Student: The target is a carboxymuconolactone decarboxylase-like domain-containing protein from Gammaproteobacteria.

Target sequence: MMLDARIDQENLLKNILLNTPGLDKESIIFSAWAAVYTVQSTYVENLVESWIGKPAQEQKRAILFSVARMGVTNPYFVSRQYLDVNAGGTLEALNFRSFDEIKVANEAAYHYACIAVSVINGGHMCLRSHAMSLLNSGATDENIDAVMRLGAVCHSLAKLEFSFDK

Starting minibinder: RRLTRGERFLRNFLDFFFFISDQFGLPKAEQRALARASLPSLARRRGVRDERIFERLIDEHLR

The predicted pose of the binder on its target:
């Protein structure tokens, strides 16, 4: 019974990772591994690794920037919608270097990773911003949605993992 | 002068917009132009009908 509760979502994850036309391999690797690092689940990590392998070290560095930065901006800017604060909100306040200074070569893949993380964290402002950057650069709604589903399904499977032995 | 709830929402939008724009190196003149283009639509959705506040809010973020 509990295996049945998760099978559809395992199949969704597999299908996104292996069968998303128009989304290049590096953008899939970035999005998937950003999701893995965000949900912090060995179960999800093993599934993703079995289907698409691990990122190279330089890719992992860029992916970890997306996870780290969205981990700050997702809750910070959502919170600022509900509490008016007359300070902060700058790169300096969050100790962010500009994007050029962190030397991430594949900007499009970075935006896809930020979308996956933002779906998981509920960062709707960041989600919209990264999606618009990609759409303005020729990405399709279909590929944006695929990455949104990737983040959501990793989040779901990670939560089910806790329940496997309960 | 105290900002209304809708005007505070616009200020928070600009905080985020300018944060992103600075992160990706958008020139300040372009940031102003995009903010000016974006605010009327957002203001309508938030019930802000007095557009005289727009330049004040933009200048606050670009000091």
């Amino acid at each position: 019974m509990m295996l049945d509760a998760r099978i559809d979502q395992e199949n969704l994850l597999k299908n996104i990772l292996l069968n998303t036309p128009g989304l290049d391999k590096e953008s899939i690797i970035f999005s998937a591994w950003a999701a893995v690092y965000t949900v912090q689940s060995t179960y999800v990590e093993n599934l993703v690794e079995s289907w698409i392998g691990k990122p190279a070290q330089e890719q992992k560095r860029a992916i970890l920037f997306s996870v780290a930065r969205m981990g700050v901006t997702n809750p910070y800017f959502v919170s600022r919608q509900y509490l008016d604060v007359n300070a902060g909100g700058t790169l300096e306040a969050l100790n962010f270097r500009s994007f050029d200074e962190i030397k991430v070569a594949n900007e499009a893949a970075y935006h896809y990773a930020c979308i996956a993380v933002s779906v998981i964290n509920g960062g709707h402002m960041c989600l919209r911003s990264h999606a618009m950057s990609l759409l303005n650069s020729g990405a399709t709604d279909e590929n944006i949605d695929a990455v949104m589903r990737l983040g959501a399904v990793c989040h779901s499977l990670a939560k089910l993992e806790f329940s496997f032995d309960k | 002068r105290r900002l209304t709830r809708g005007e505070r929402f616009l200020r928070n939008f600009l905080d985020f917009f300018f944060f992103i724009s600075d992160q990706f190196g958008l020139p300040k003149a372009e940031q102003r132009a995009l903010a000016r283009a974006s605010l009327p639509s957002l203001a309508r959705r938030r019930g802000v009908r007095d557009e005289r506040i727009f330049e004040r809010l933009i200048d606050e973020h670009l000091r």

Tutor: All structures and outcomes here are computed predictions of the binding interface, not measurements.

Student: What does threonine in place of the binder's Arg8 do?

Tutor: It is predicted to be deleterious. Arg8, in the first helix, rests against the target's Asp84. Threonine reaches Val85 and Asn86 as well, but removes a positive charge beside that acid, which may matter more.

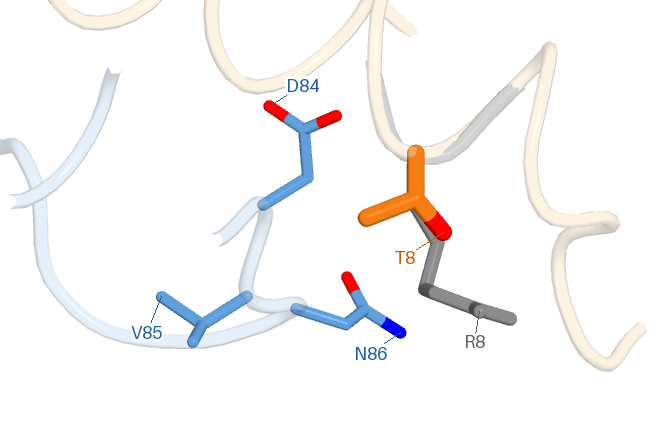
Threonine in place of Arg8 by Asp84, Val85 and Asn86, with the old side chain overlaid in gray, the new in orange and target residues in blue. These views use one predicted model apiece and draw its polar contacts as dashes; the discussion ignores those that don't recur across predictions.

Student: And glutamate in place of Arg8, with arginine in place of Phe19?

Tutor: The pair is predicted to be strongly deleterious, and no reliable binding position emerges. Phe19 normally nestles among the target's Thr73, Phe77, Thr90, Leu91, Leu94 and Phe96. A charge probably suits that greasy pocket poorly, while glutamate could repel Asp84.

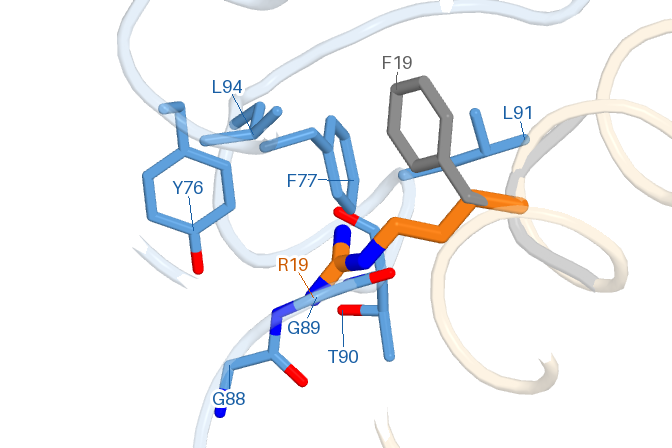
Arginine in place of Phe19, overlaid on the earlier pose near the target's Phe77, Leu91 and Leu94.

Student: What about tyrosine in place of Arg8, histidine in place of Asn12 and isoleucine in place of Phe24?

Tutor: The prediction is deleterious. Tyr8 still meets the target's Asp84, but His12 trades a hydrogen bond to Arg80's backbone for contact with Gln81 and Met125. The smaller Ile24 loses the ring's hold on the target's Phe99, Glu107 and His111. Any of these could contribute.

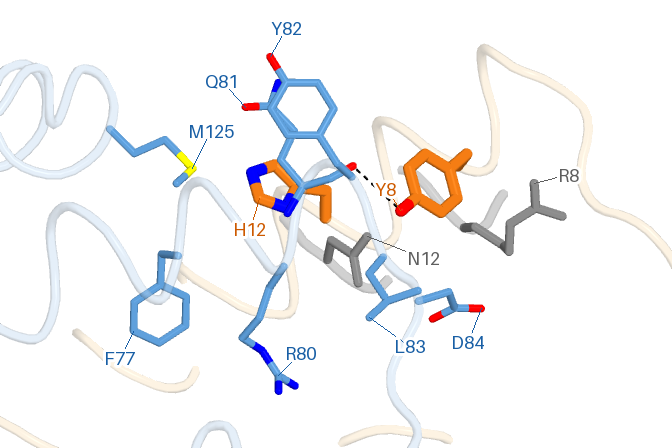
Histidine in place of Asn12 and tyrosine in place of Arg8, near the target's Arg80, Gln81, Asp84 and Met125.

Student: How does tyrosine in place of Phe16 fare?

Tutor: It is predicted to be beneficial and becomes the running best. The ring keeps the target's Phe77, Met125, Cys126 and Ser129, adds Thr73, and hydrogen-bonds to His130. The hydroxyl seems to supply a polar partner without sacrificing packing, although the binder's Arg11 and Gln23 lose hydrogen bonds.

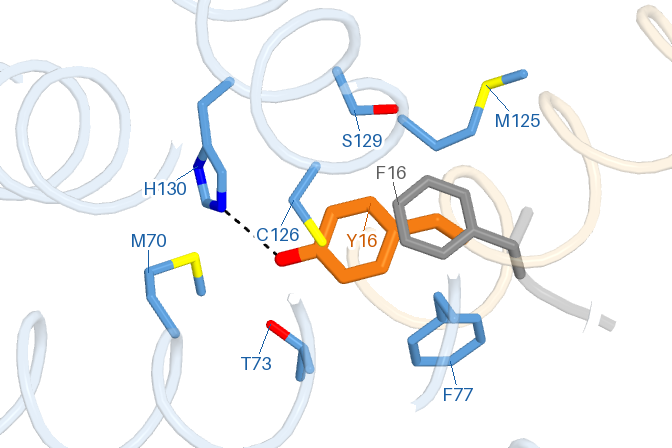
Tyrosine in place of Phe16 among the target's Phe77, Met125 and His130.

Student: What follows from aspartate in place of Tyr16, methionine in place of Gln23 and glutamate in place of Leu42?

Tutor: This variant is predicted to be strongly deleterious, with its placement uncertain. Aspartate puts a short, charged group where a ring fitted, a plausible cause. However, the packing of Gln23 on the target's Leu91, and Leu42's faint contact with Arg128, are also at stake.

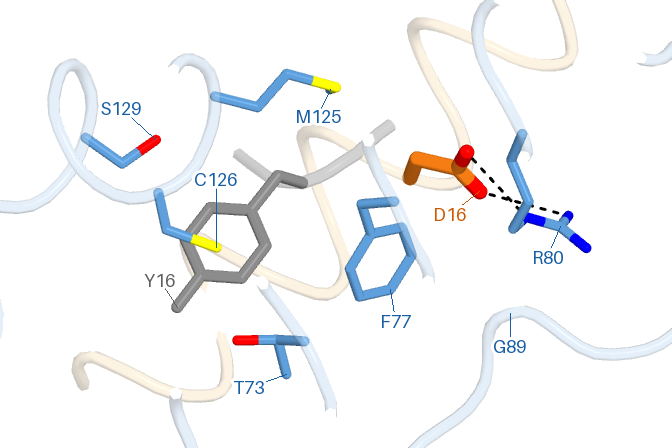
Aspartate in place of Tyr16 near the target's Phe77, Met125 and Cys126.

Student: And methionine in place of Phe17, with glutamine in place of Arg46?

Tutor: Together they are predicted to be deleterious. Either residue at 17 only grazes the target's Ser129, and Gln46, in the second helix, removes a positive charge near the target's Arg128. The contacts don't explain the decline.

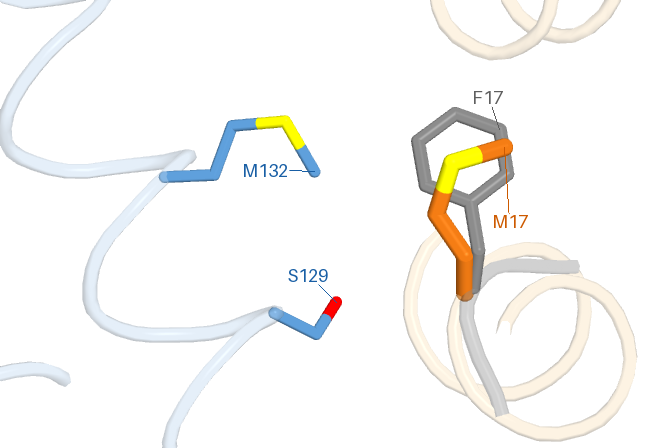
Methionine in place of Phe17 beside the target's Ser129 and Met132.

Student: Suppose we have threonine in place of Phe9, leucine in place of Arg11 and arginine in place of Ile20?

Tutor: That is predicted to be strongly deleterious. Arg20 adds hydrogen bonds to the target's Ser129 and Ser133. But Thr9 gives up packing on Met125 and Arg128 for a hydrogen bond to Gln81, and Leu11 loses the salt bridge to Asp84. These losses may outweigh the gains.

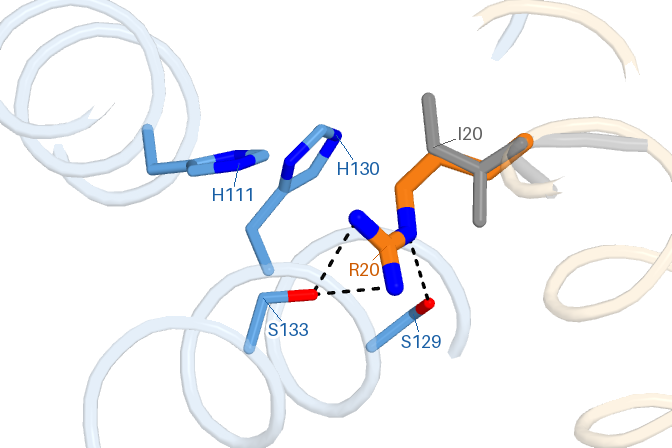
Arginine in place of Ile20 near the target's Ser129, His130 and Ser133.

Student: What of tryptophan in place of Phe13, glutamine in place of Ile20 and glutamine in place of Arg45?

Tutor: The set is predicted to be beneficial and joins Tyr16 in the running best. Ile20 simply leans on the target's His130, whereas glutamine's amide hydrogen-bonds to Ser129, His130 and Ser133. Trp13 adds the target's Met125 to its contacts with Arg128 and Met132, and Gln45 may ease repulsion from Arg128. Their separate shares are unknown.

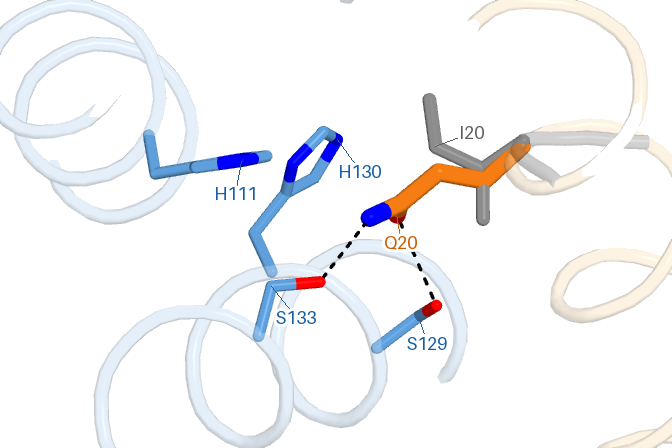
Glutamine in place of Ile20 near the target's Ser129, His130 and Ser133.

Student: How about threonine in place of Asp15 and valine in place of Gln23?

Tutor: They are predicted to be strongly deleterious. Threonine loses the salt bridge to the target's Arg80. Valine keeps the backbone hydrogen bond to Phe99 but loses the bond to Arg69. Both target arginines give up polar partners, which probably hurts.

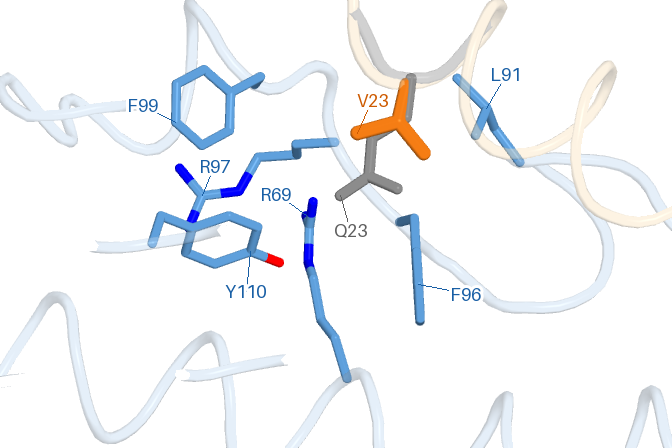
Valine in place of Gln23 near the target's Arg69, Leu91 and Phe99.

Student: And glutamine in place of Phe9, glutamate in place of Asp15 and tryptophan in place of Phe24?

Tutor: The predicted effect is deleterious. Glu15 preserves the salt bridge to the target's Arg80, and Trp24 adds a hydrogen bond to Glu107. Gln9, however, loses the ring's packing on Met125 and Arg128, making it a likely suspect.

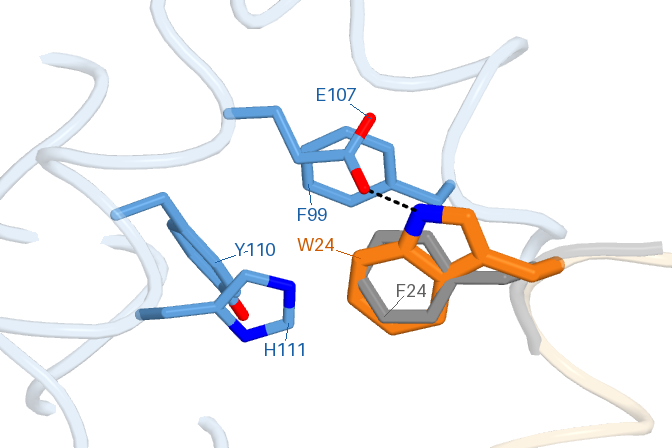
Tryptophan in place of Phe24 near the target's Phe99, Glu107, Tyr110 and His111.

Student: What happens with tyrosine in place of both Asp15 and Phe19?

Tutor: The outcome is predicted to be strongly deleterious, leaving no dependable pose. Position 15 loses the charge that pairs with the target's Arg80, and the largely nonpolar pocket around the binder's Phe19 may not accommodate a hydroxyl.

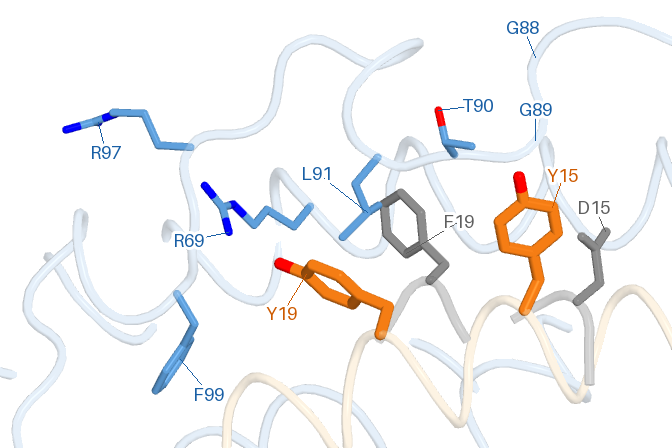
Tyrosine in place of Phe19 and Asp15, with the target's Arg69, Thr90, Leu91 and Phe99.

Student: What about methionine in place of Asn12?

Tutor: This single edit is predicted to be strongly deleterious. Methionine keeps contact with the target's Gln81 and adds Met125, while the binder's Phe17 slips off Met132. A larger side chain may shift the helix, but the contacts hardly explain so large a drop.

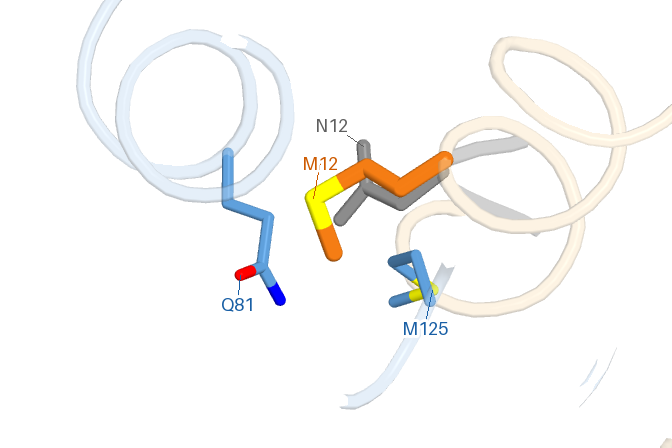
Methionine in place of Asn12 beside the target's Gln81 and Met125.

Student: And phenylalanine in place of both Trp13 and Tyr16, with tyrosine in place of Arg46?

Tutor: The combination is predicted to be strongly deleterious. Tyr46 gains a hydrogen bond to the target's Arg128, but Phe13 leaves Met125 and Phe16 loses the bond to His130. That last loss fits the earlier benefit of the hydroxyl, though it isn't isolated here.

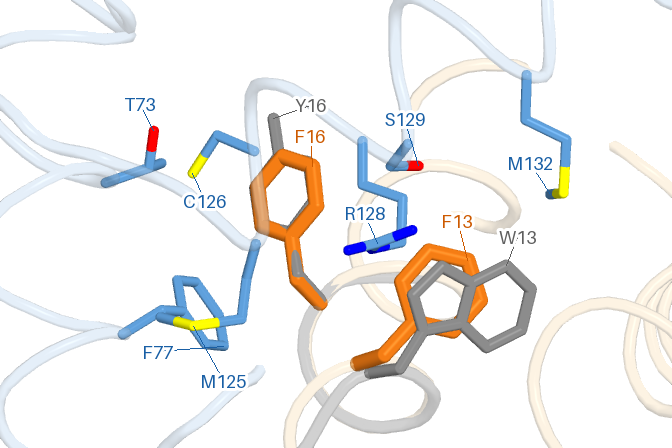
Phenylalanine in place of Tyr16 and Trp13, near the target's Phe77, Met125, Arg128 and Met132.

Student: What does asparagine in place of both Tyr16 and Phe24 give?

Tutor: A variant predicted to be strongly deleterious. Asn16 hydrogen-bonds to the target's Ser129 but no longer reaches Thr73 or His130, and Asn24 merely brushes the surface around Phe99. Small amides apparently cannot fill the space these rings occupy.

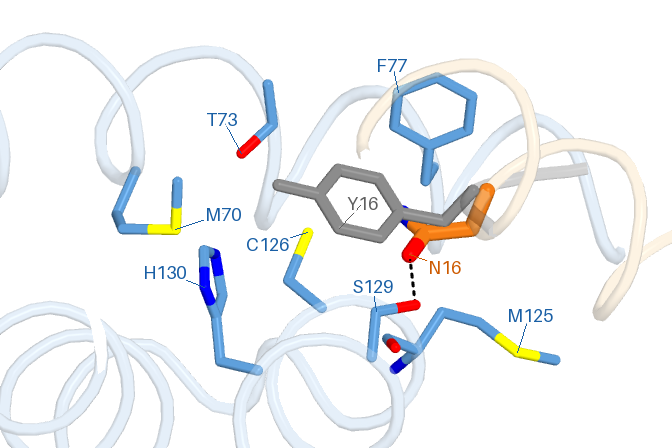
Asparagine in place of Tyr16 near the target's Phe77, Ser129 and His130.

Student: And arginine in place of Tyr16, with tyrosine in place of Phe24?

Tutor: These edits are predicted to be strongly deleterious. Despite its length, Arg16 misses the target's Thr73 and His130, while Tyr24 loses Tyr110 and gains no hydrogen bond. Shape and placement of polar groups seem to matter more than reach.

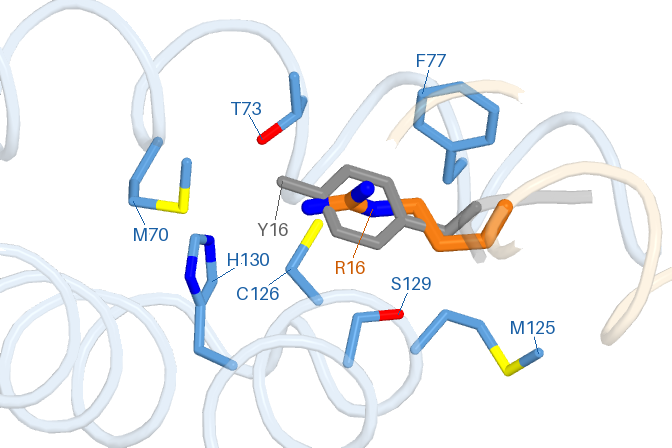
Arginine in place of Tyr16 near the target's Thr73, Phe77 and His130.

Student: What about phenylalanine in place of Trp13 and tryptophan in place of Phe24?

Tutor: The pair is predicted to be beneficial and is carried forward. Phe13 keeps the target's Met125, Arg128 and Met132 and adds Ser129. Trp24 retains its packing on Phe99, Glu107, Tyr110 and His111, and hydrogen-bonds to Glu107, presumably through its ring NH. Each edit also appears in a deleterious variant, so accompanying edits seem to matter.

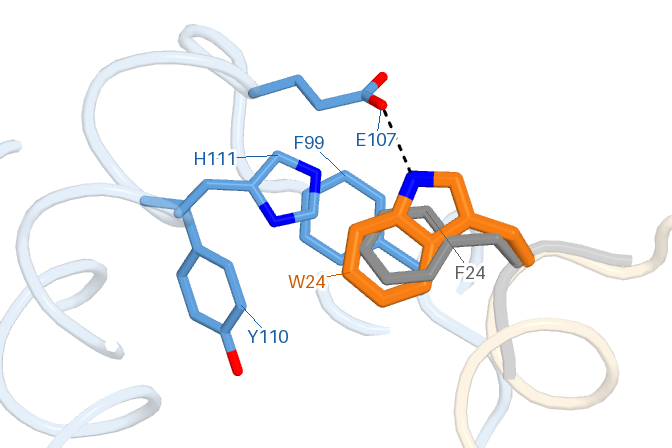
Tryptophan in place of Phe24 among the target's Phe99, Glu107, Tyr110 and His111.

Student: Which design is best overall?

Tutor: This latest one, predicted to be far better than the start, with a confidently modelled interface. It carries Tyr16, Gln20, Trp24 and Gln45, with position 13 back to phenylalanine.

Final sequence: RRLTRGERFLRNFLDYFFFQSDQWGLPKAEQRALARASLPSLARQRGVRDERIFERLIDEHLR

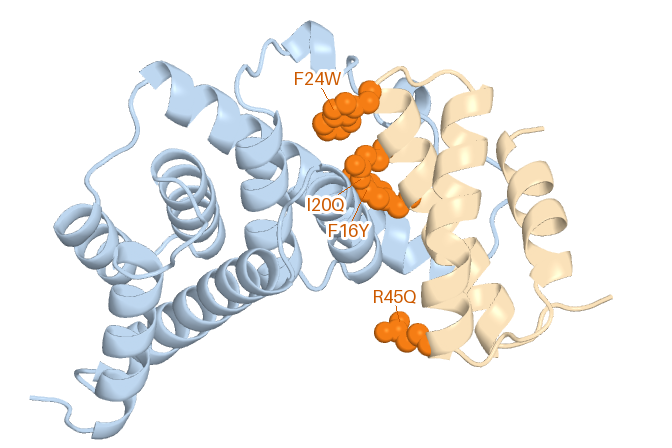
The final complex, with the target pale blue, the binder pale orange and side chains differing from the start as orange spheres.

Student: So what does this target want from a binder?

Tutor: The predictions favor a first helix with rings that fit: Phe19 in the nonpolar pocket by the target's Leu91, and Phe9 and Phe13 against its Met125 and Arg128. Tyr16 and Trp24 combine packing with hydrogen bonds to the target's His130 and Glu107, respectively.

Around these, they favor matched polar groups: Arg8 and Arg11 by the target's Asp84, an acid at 15 for its Arg80, Gln20 for its Ser129 and Ser133, and Gln23 for its Arg69.

They disfavor small or charged replacements for the rings, a hydroxyl at 19, bulk at 12 and broken salt bridges, although much of that evidence comes from combined edits. Extra contacts alone do not ensure a better prediction.